# Nanobody substitutions against an Amphi-Trp domain-containing protein

The site on this Amphi-Trp domain-containing protein posed a mixed chemical problem. Its largely helical surface set glutamates, aspartates and arginines beside small nonpolar patches, so a binder had to cover hydrocarbon without leaving charged groups cut off from water or hydrogen-bond partners.

Target sequence: MVETRITDGRRIAELLASELDGREDGTLESTRVTNADGDVEPTADGARAYDVTVSDERIARVFVHEDRARLEFEVGQDVAAETATDLELRVRPKATEPPRTLVFLESGAATKRGSDVVQAVTRSLSE

Starting nanobody, numbered sequentially along the chain: DVQLVESGGGLVQPGGSLRLSCAASGFTLRSYTMGWFRQAPGKEREFIGAILARSGLPFYAVSVKGRFTISRDNSKNTLYLQMNSLRPEDTAVYYCAAGSSSYPFDEDSYDYWGQGTLVTVSS

This is the structural model for those sequences.
């Protein structure tokens, strides 16, 4: 209930970080929130708030918009896209080299599902 | 046997600085998300900020961002709140709290609380 009403992008990104930080089970045990910008201000195109690493390798960056947070996956892009779609999150490709998968978290209620996408990508890297 | 004890409160002039300490016993700070809250007379308890257990990432309420800094010293098992550019509206009893929830800004997510330390900002 309270999470559904949270649409502030910075707050959503903070909730995601807390979710990732609190998960010590499975593959999320090796996942870290790093390189955080505590002074980040949302922008229309998204301002980077922090990195997500697995065993010191960056797999994603998290950006804040005024009304949403965005995960930008640099590794495991196909797994991220498939998992996020299955969890009913909004997904966009970004045509860069290499391509990126963008996953949007549009309320506090989406942060658990966002962490599940990170977990799926992390698992795919250990195979 | 979990205890949290705040200290460092007192009277300070507007624009001044004060550092609060929260000494923890019965648990290791790294195992919990630690929060600071405050309650002004006649008001509800207000979230000030938190620091995540593993990453050490701090979060702040908008009203204090840029003026307050949360830090911890794991070797002393102590949480700190550095308060700068203090204003009369910062006058309150300040509490530290510990929780294992992923919802750091909600006081209901914290299981253990200190007794509080009074900060008065006045000329």
């Amino acid at each position: 209930m309270v999470e559904t009403r949270i649409t502030d992008g910075r707050r959503i990104a903070e909730l995601l970080a807390s979710e990732l930080d609190g998960r010590e089970d499975g593959t999320l045990e090796s996942t870290r929130v790093t390189n955080a910008d505590g002074d980040v201000e949302p922008t229309a195109d998204g301002a980077r708030a922090y990195d997500v690493t697995v065993s010191d390798e960056r797999i994603a960056r998290v950006f804040v918009h005024e009304d949403r947070a965005r995960l930008e996956f640099e590794v495991g892009q196909d797994v991220a896209a498939e998992t996020a779609t299955d969890l009913e999150l909004r997904v966009r490709p970004k045509a860069t080299e290499p391509p990126r998968t963008l996953v949007f978290l549009e309320s506090g209620a989406a942060t658990k599902r966002g962490s599940d996408v990170v977990q799926a990508v992390t698992r795919s890297l250990s195979e | 046997d979990v205890q949290l004890v705040e200290s460092g409160g007192g009277l300070v002039q507007p624009g001044g600085s004060l550092r609060l300490s929260c000494a923890a016993s019965g648990f290791t700070l790294r195992s919990y998300t630690m929060g600071w809250f405050r309650q002004a007379p006649g008001k509800e308890r207000e979230f000030i900020g938190a620091i995540l257990a593993r990453s050490g990432l701090p979060f702040y309420a908008v009203s204090v961002k840029g003026r307050f800094t949360i830090s911890r010293d794991n070797s002393k098992n102590t949480l700190y709140l550095q308060m700068n550019s203090l204003r009369p509206e910062d006058t309150a009893v300040y509490y530290c709290a510990a929780g294992s929830s992923s919802y750091p800004f909600d006081e209901d997510s914290y299981d253990y609380w200190g007794q509080g330390t009074l900060v008065t900002v006045s000329s």

All structures and binding effects described here were computed, not measured. Each variant was made from the template, the best design up to that point, and compared with it.

## 1. Phe59 to Lys, Phe105 to Glu

In the binder, Phe59 of CDR2 rested against target Glu14, and Phe105 of CDR3 covered target Ile6, Arg11 and Leu15. The variant was predicted to bind much more weakly and was dropped. It had no reliable pose. Exchanging two rings for charges probably removed nonpolar packing.

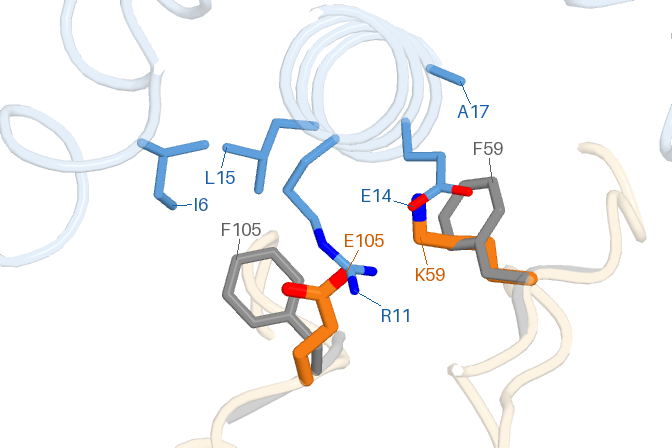
Phe59 to Lys and Phe105 to Glu laid onto the template's pose, with old side chains gray, new ones orange, and target Ile6, Arg11, Glu14 and Leu15 blue. In every panel, a dashed line is a polar contact in that particular model; the text follows the consensus of the predictions, so the two can differ.

## 2. Thr33 to Val, Leu57 to Ile

Binder Thr33 in CDR1 had no lasting target contact, while Leu57 in CDR2 touched target Ala36. The pair gave a predicted gain and became the template. Binder Val33 also lacked a steady partner, but Ile57 reached target Val33 as well as Ala36. Its branching may have fitted this nonpolar patch better, although neither substitution was tested alone.

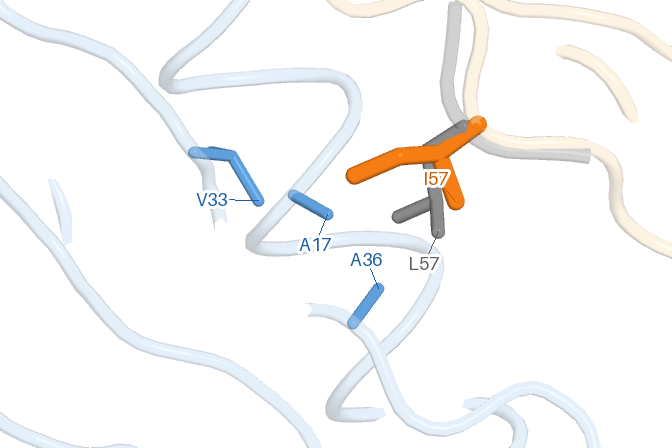
Leu57 to Ile beside target Ala17, Val33 and Ala36.

## 3. Leu52 to Asn, Ile57 to Asn

In CDR2, Leu52 lay against target Ala17, Ser18 and Asp21, and Ile57 against target Val33 and Ala36. A large predicted loss followed, and the template stood. The variant could not be placed with confidence. Amides are costly to pull from water and probably suited these partly nonpolar surfaces poorly.

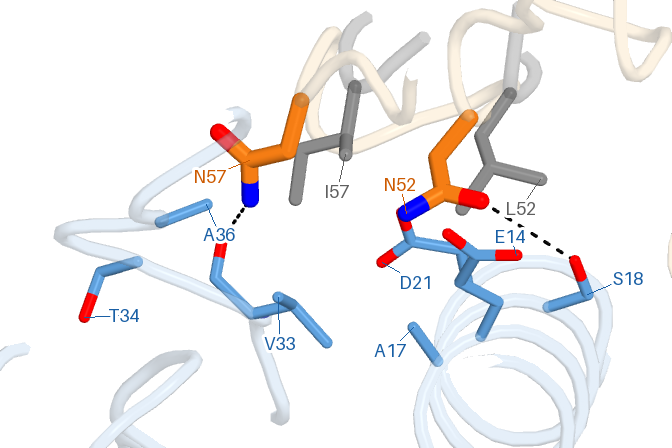
Leu52 to Asn and Ile57 to Asn with target Ala17, Ser18, Asp21, Val33 and Ala36.

## 4. Ser102 to Lys, Phe105 to Arg

Ser102 in CDR3 hydrogen-bonded to target Glu19 and, through its backbone, to target Ser18. Binder Phe105 contacted target Arg11, Glu14 and Leu15. Predicted binding was weaker, so neither substitution was kept. Lys102 lost both bonds and only grazed target Leu15 and Ser18. Arg105 formed a salt bridge with target Glu14 but pressed against the similarly charged Arg11. The lost bonds and repulsion may have outweighed the bridge.

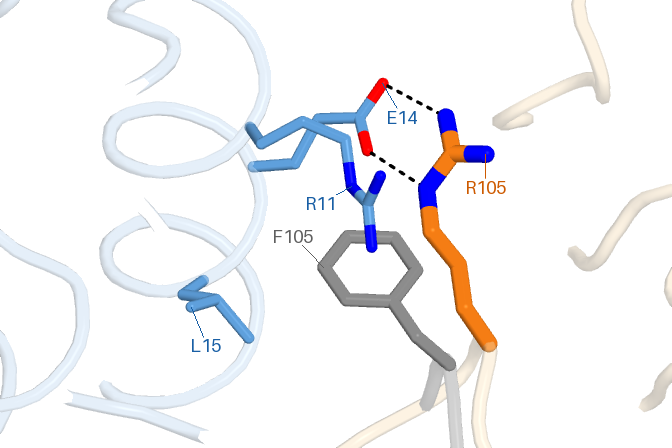
Phe105 to Arg among target Arg11, Glu14 and Leu15.

## 5. Leu52 to Gly, Phe105 to Glu

Binder Leu52 covered target Ala17, Ser18 and Asp21, while binder Phe105 covered target Arg11, Glu14 and Leu15. The variant was set aside after a large predicted loss. No dependable pose emerged. Glycine presumably left a gap, and glutamate may have been repelled by target Glu14.

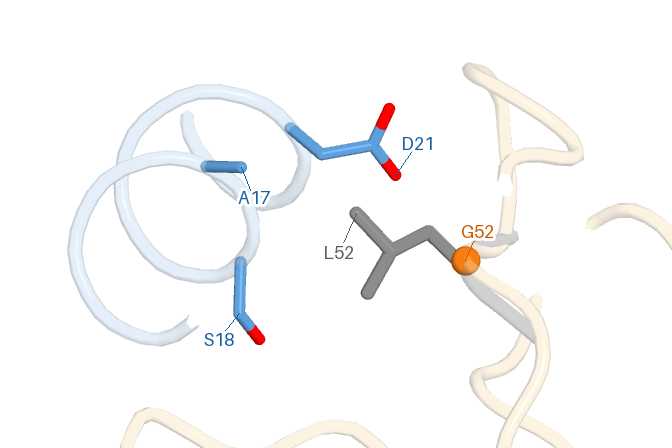
Leu52 to Gly laid onto the template's pose, near target Ala17, Ser18 and Asp21.

## 6. Ser55 to Lys, Pro104 to Gln

Ser55 in CDR2 hydrogen-bonded to target Asp21 through both backbone and side chain, and Pro104 in CDR3 leaned on target Ser18. This variant was predicted to bind far more weakly and was discarded. Its contacts were uncertain. Losing serine's short hydroxyl arm, proline's restraint on the loop, or both could have been responsible.

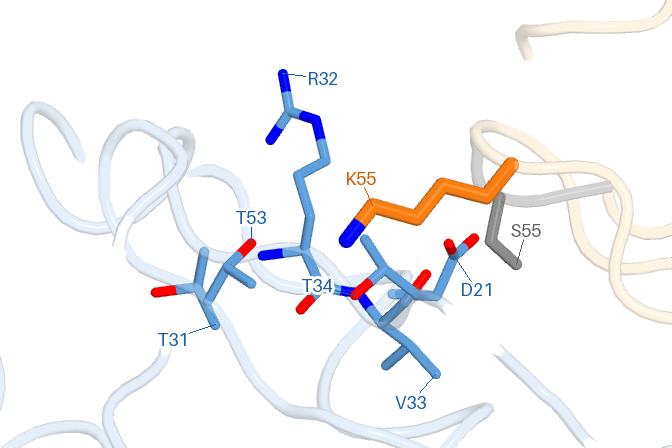
Ser55 to Lys overlaid on the template's pose, with target Asp21, Thr31, Arg32 and Val33.

## 7. Arg54 to Asp, Ser55 to Tyr

Both CDR2 residues hydrogen-bonded to target Asp21. Arg54 did so through its backbone and also sat near the positive charge of target Arg32. The predicted loss was large, leaving the template in place. No trustworthy pose was found. Any attraction to Arg32 was perhaps outweighed by putting an acid and a bulky ring beside Asp21.

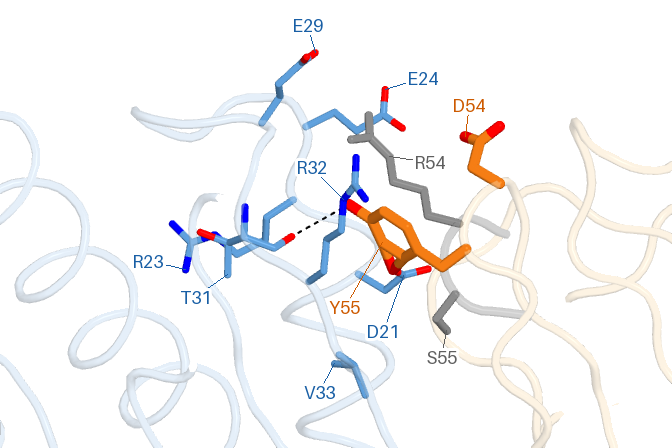
Arg54 to Asp and Ser55 to Tyr near target Asp21, Glu24, Glu29 and Arg32.

## 8. Phe59 to Asn, Ser102 to His

Binder Phe59 touched target Glu14, and binder Ser102 bonded to target Ser18 and Glu19. Modelled binding fell sharply, and the template was retained. The variant had no well-defined placement. Asparagine probably offered too little packing surface, or histidine crowded the helix.

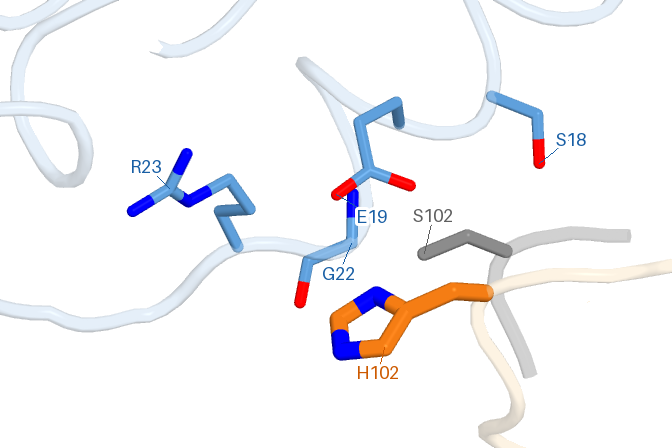
Ser102 to His with target Ser18, Glu19, Gly22 and Arg23.

## 9. Pro58 to Thr, Tyr103 to Asn

Pro58 in CDR2 made no persistent target contact, and Tyr103 in CDR3 rested on target Glu3. The variant was predicted to bind much more tightly and became the template. Asn103 hydrogen-bonded to target Glu3 and the backbone of target Met1, while fitting against Glu3 and Leu15. The compact amide seemed to suit these polar groups. Thr58 gained no steady contact but might have altered the loop's shape, so the credit could not be divided.

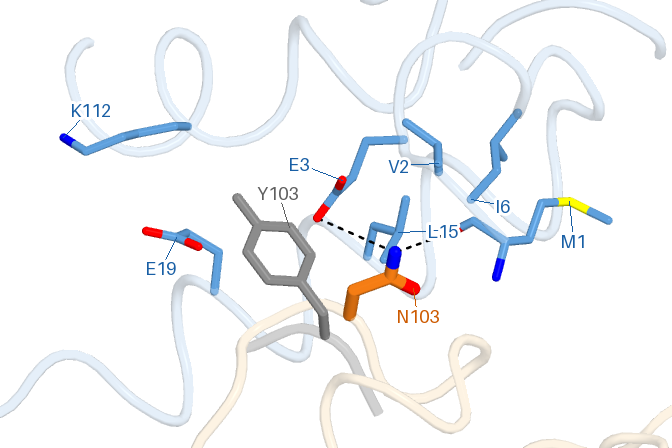
Tyr103 to Asn beside target Met1, Val2, Glu3 and Leu15.

## 10. Arg30 to Ser, Ser102 to Gly

Arg30 in CDR1 had no regular target partner, and binder Ser102 now only brushed target Glu3, Leu15 and Glu19. Predicted binding was essentially unchanged, and the template stayed. Ser30 remained unengaged, and Gly102 just reached target Ser18. Neither original side chain appeared to contribute much in this template.

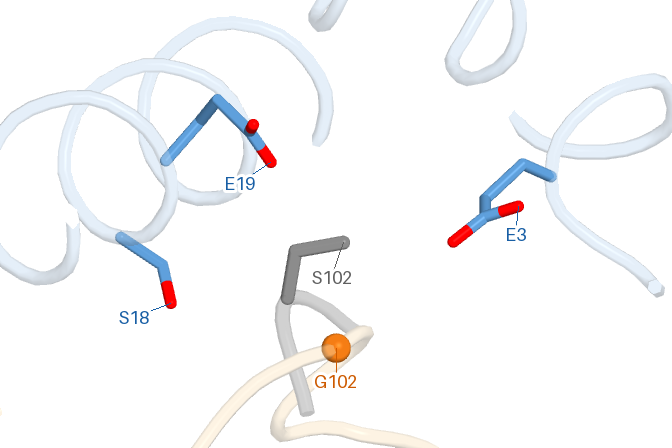
Ser102 to Gly near target Glu3, Ser18 and Glu19.

## 11. Leu52 to Ile, Ser102 to Asp

Binder Leu52 sat on target Ala17, Ser18 and Asp21, while binder Ser102 skimmed target Glu3, Leu15 and Glu19. The result was a large predicted loss, and neither substitution was carried forward. The pose was unresolved. Aspartate may have been repelled by the two glutamates, or isoleucine's branching may have spoiled the fit.

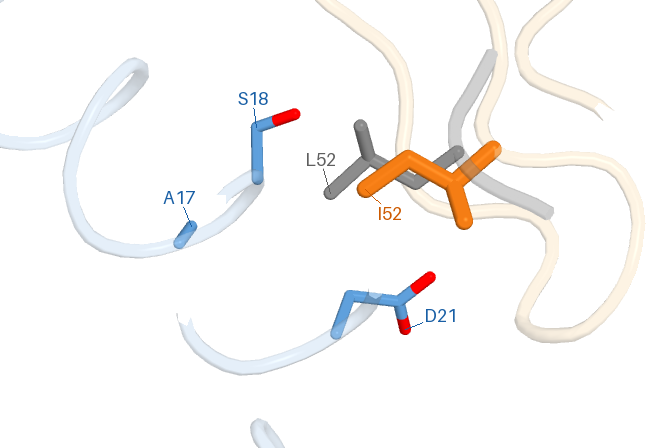
Leu52 to Ile laid onto the template's pose, with target Ala17, Ser18 and Asp21.

## 12. Ser101 to Gly, Ser102 to Gly

These CDR3 serines made only glancing contacts, Ser101 with target Ser18 and Ser102 with target Glu3, Leu15 and Glu19. The variant was predicted to bind about as well as the template, which was kept. Gly101 had no lasting contact, while the Gly102 backbone hydrogen-bonded to target Ser18. Both hydroxyls seemed dispensable.

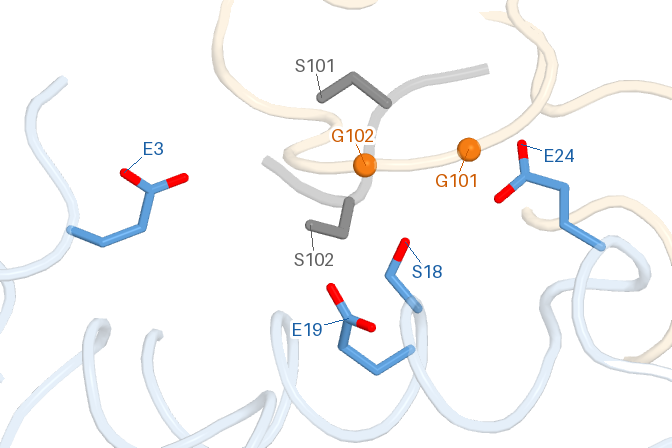
Ser101 to Gly and Ser102 to Gly with target Glu3, Ser18, Glu19 and Glu24.

## 13. Leu52 to Arg, Ala53 to Leu

In CDR2, Leu52 met target Ala17, Ser18 and Asp21, and the Ala53 backbone bonded to that same aspartate. Much weaker predicted binding ruled the variant out. No reliable contacts could be read. The added bulk plausibly pushed the loop away from Asp21.

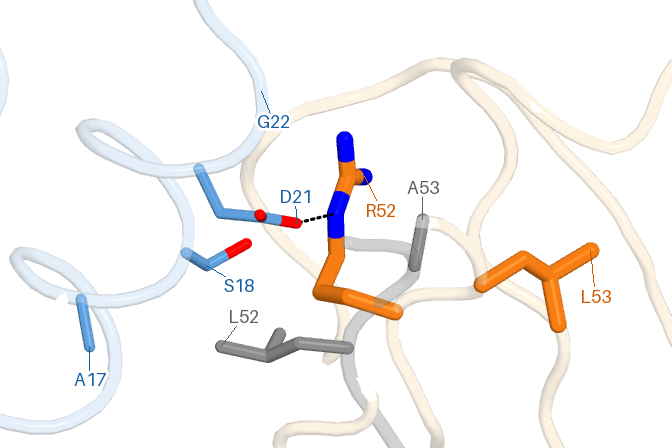
Leu52 to Arg and Ala53 to Leu beside target Ala17, Ser18, Asp21 and Gly22.

## 14. Leu52 to Tyr, Asn103 to Arg

Binder Leu52 lay across target Ala17, Ser18 and Asp21, and binder Asn103 bonded to target Met1 and Glu3. The pair brought a steep predicted loss and was not adopted. Its binding geometry was uncertain. Either replacement may have been too large, even though arginine could in principle pair with Glu3.

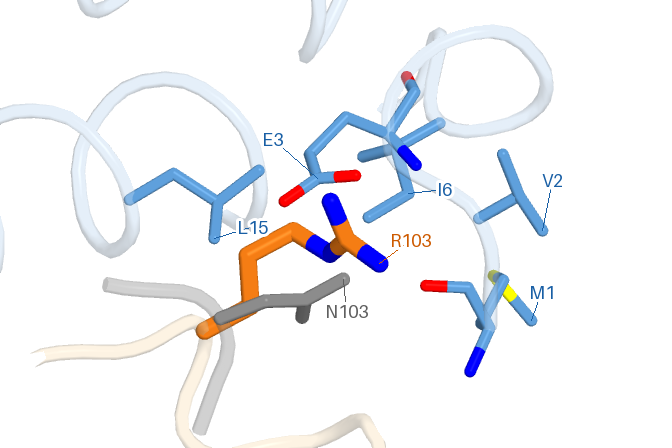
Asn103 to Arg overlaid on the template's pose, near target Met1, Glu3 and Leu15.

## 15. Ser55 to Tyr, Phe105 to Trp

Binder Ser55 bonded to target Asp21, and binder Phe105 nestled against target Arg11, Glu14 and Leu15. The variant was predicted to bind far more weakly, so the template held. It yielded no credible pose. The substitutions preserved a hydroxyl and an aromatic ring, respectively, which suggested that size mattered at one or both positions.

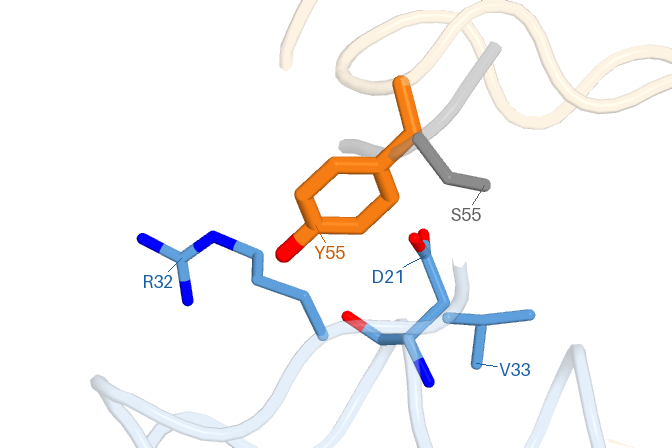
Ser55 to Tyr laid onto the template's pose, with target Asp21, Arg32 and Val33.

## What the predictions favored

The best design was variant 9, carrying Thr33 to Val, Leu57 to Ile, Pro58 to Thr and Tyr103 to Asn. It was predicted to bind much more tightly than the starting nanobody, with moderate confidence in the modelled interface.

Best sequence: DVQLVESGGGLVQPGGSLRLSCAASGFTLRSYVMGWFRQAPGKEREFIGAILARSGITFYAVSVKGRFTISRDNSKNTLYLQMNSLRPEDTAVYYCAAGSSSNPFDEDSYDYWGQGTLVTVSS

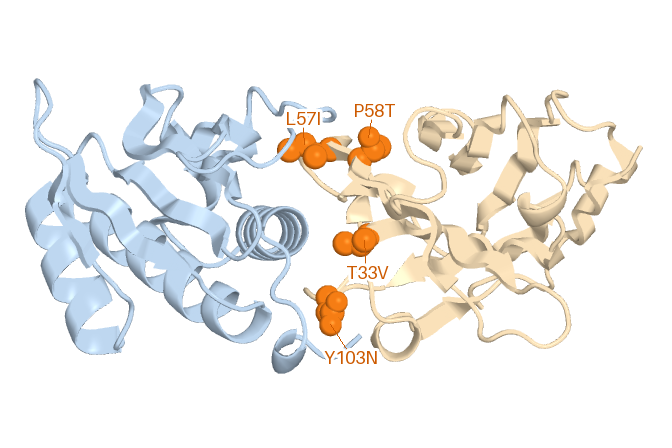
The whole complex, with the target pale blue, the binder pale orange and side chains that differ from the start as orange spheres.

The predictions favored a CDR2 that held target Asp21 through the backbones of Ala53, Arg54 and Ser55 and the small Ser55 hydroxyl. Nonpolar binder side chains covered the nearby surface: Leu52 and Pro104 around target Ser18, Ile57 on target Val33 and Ala36, Phe59 on target Glu14, and Phe105 across target Arg11, Glu14 and Leu15. At binder position 103, they favored a short amide able to bond with the target's N-terminal residues. Binder positions 101 and 102 tolerated serine or glycine.

The predictions disfavored variants that put polar or charged groups in place of the nonpolar contacts, reshaped Leu52, enlarged binder residues 53, 55 or 105, or added bulk or charge at 102. Because every substitution came paired with another, these preferences for individual positions remained inferences.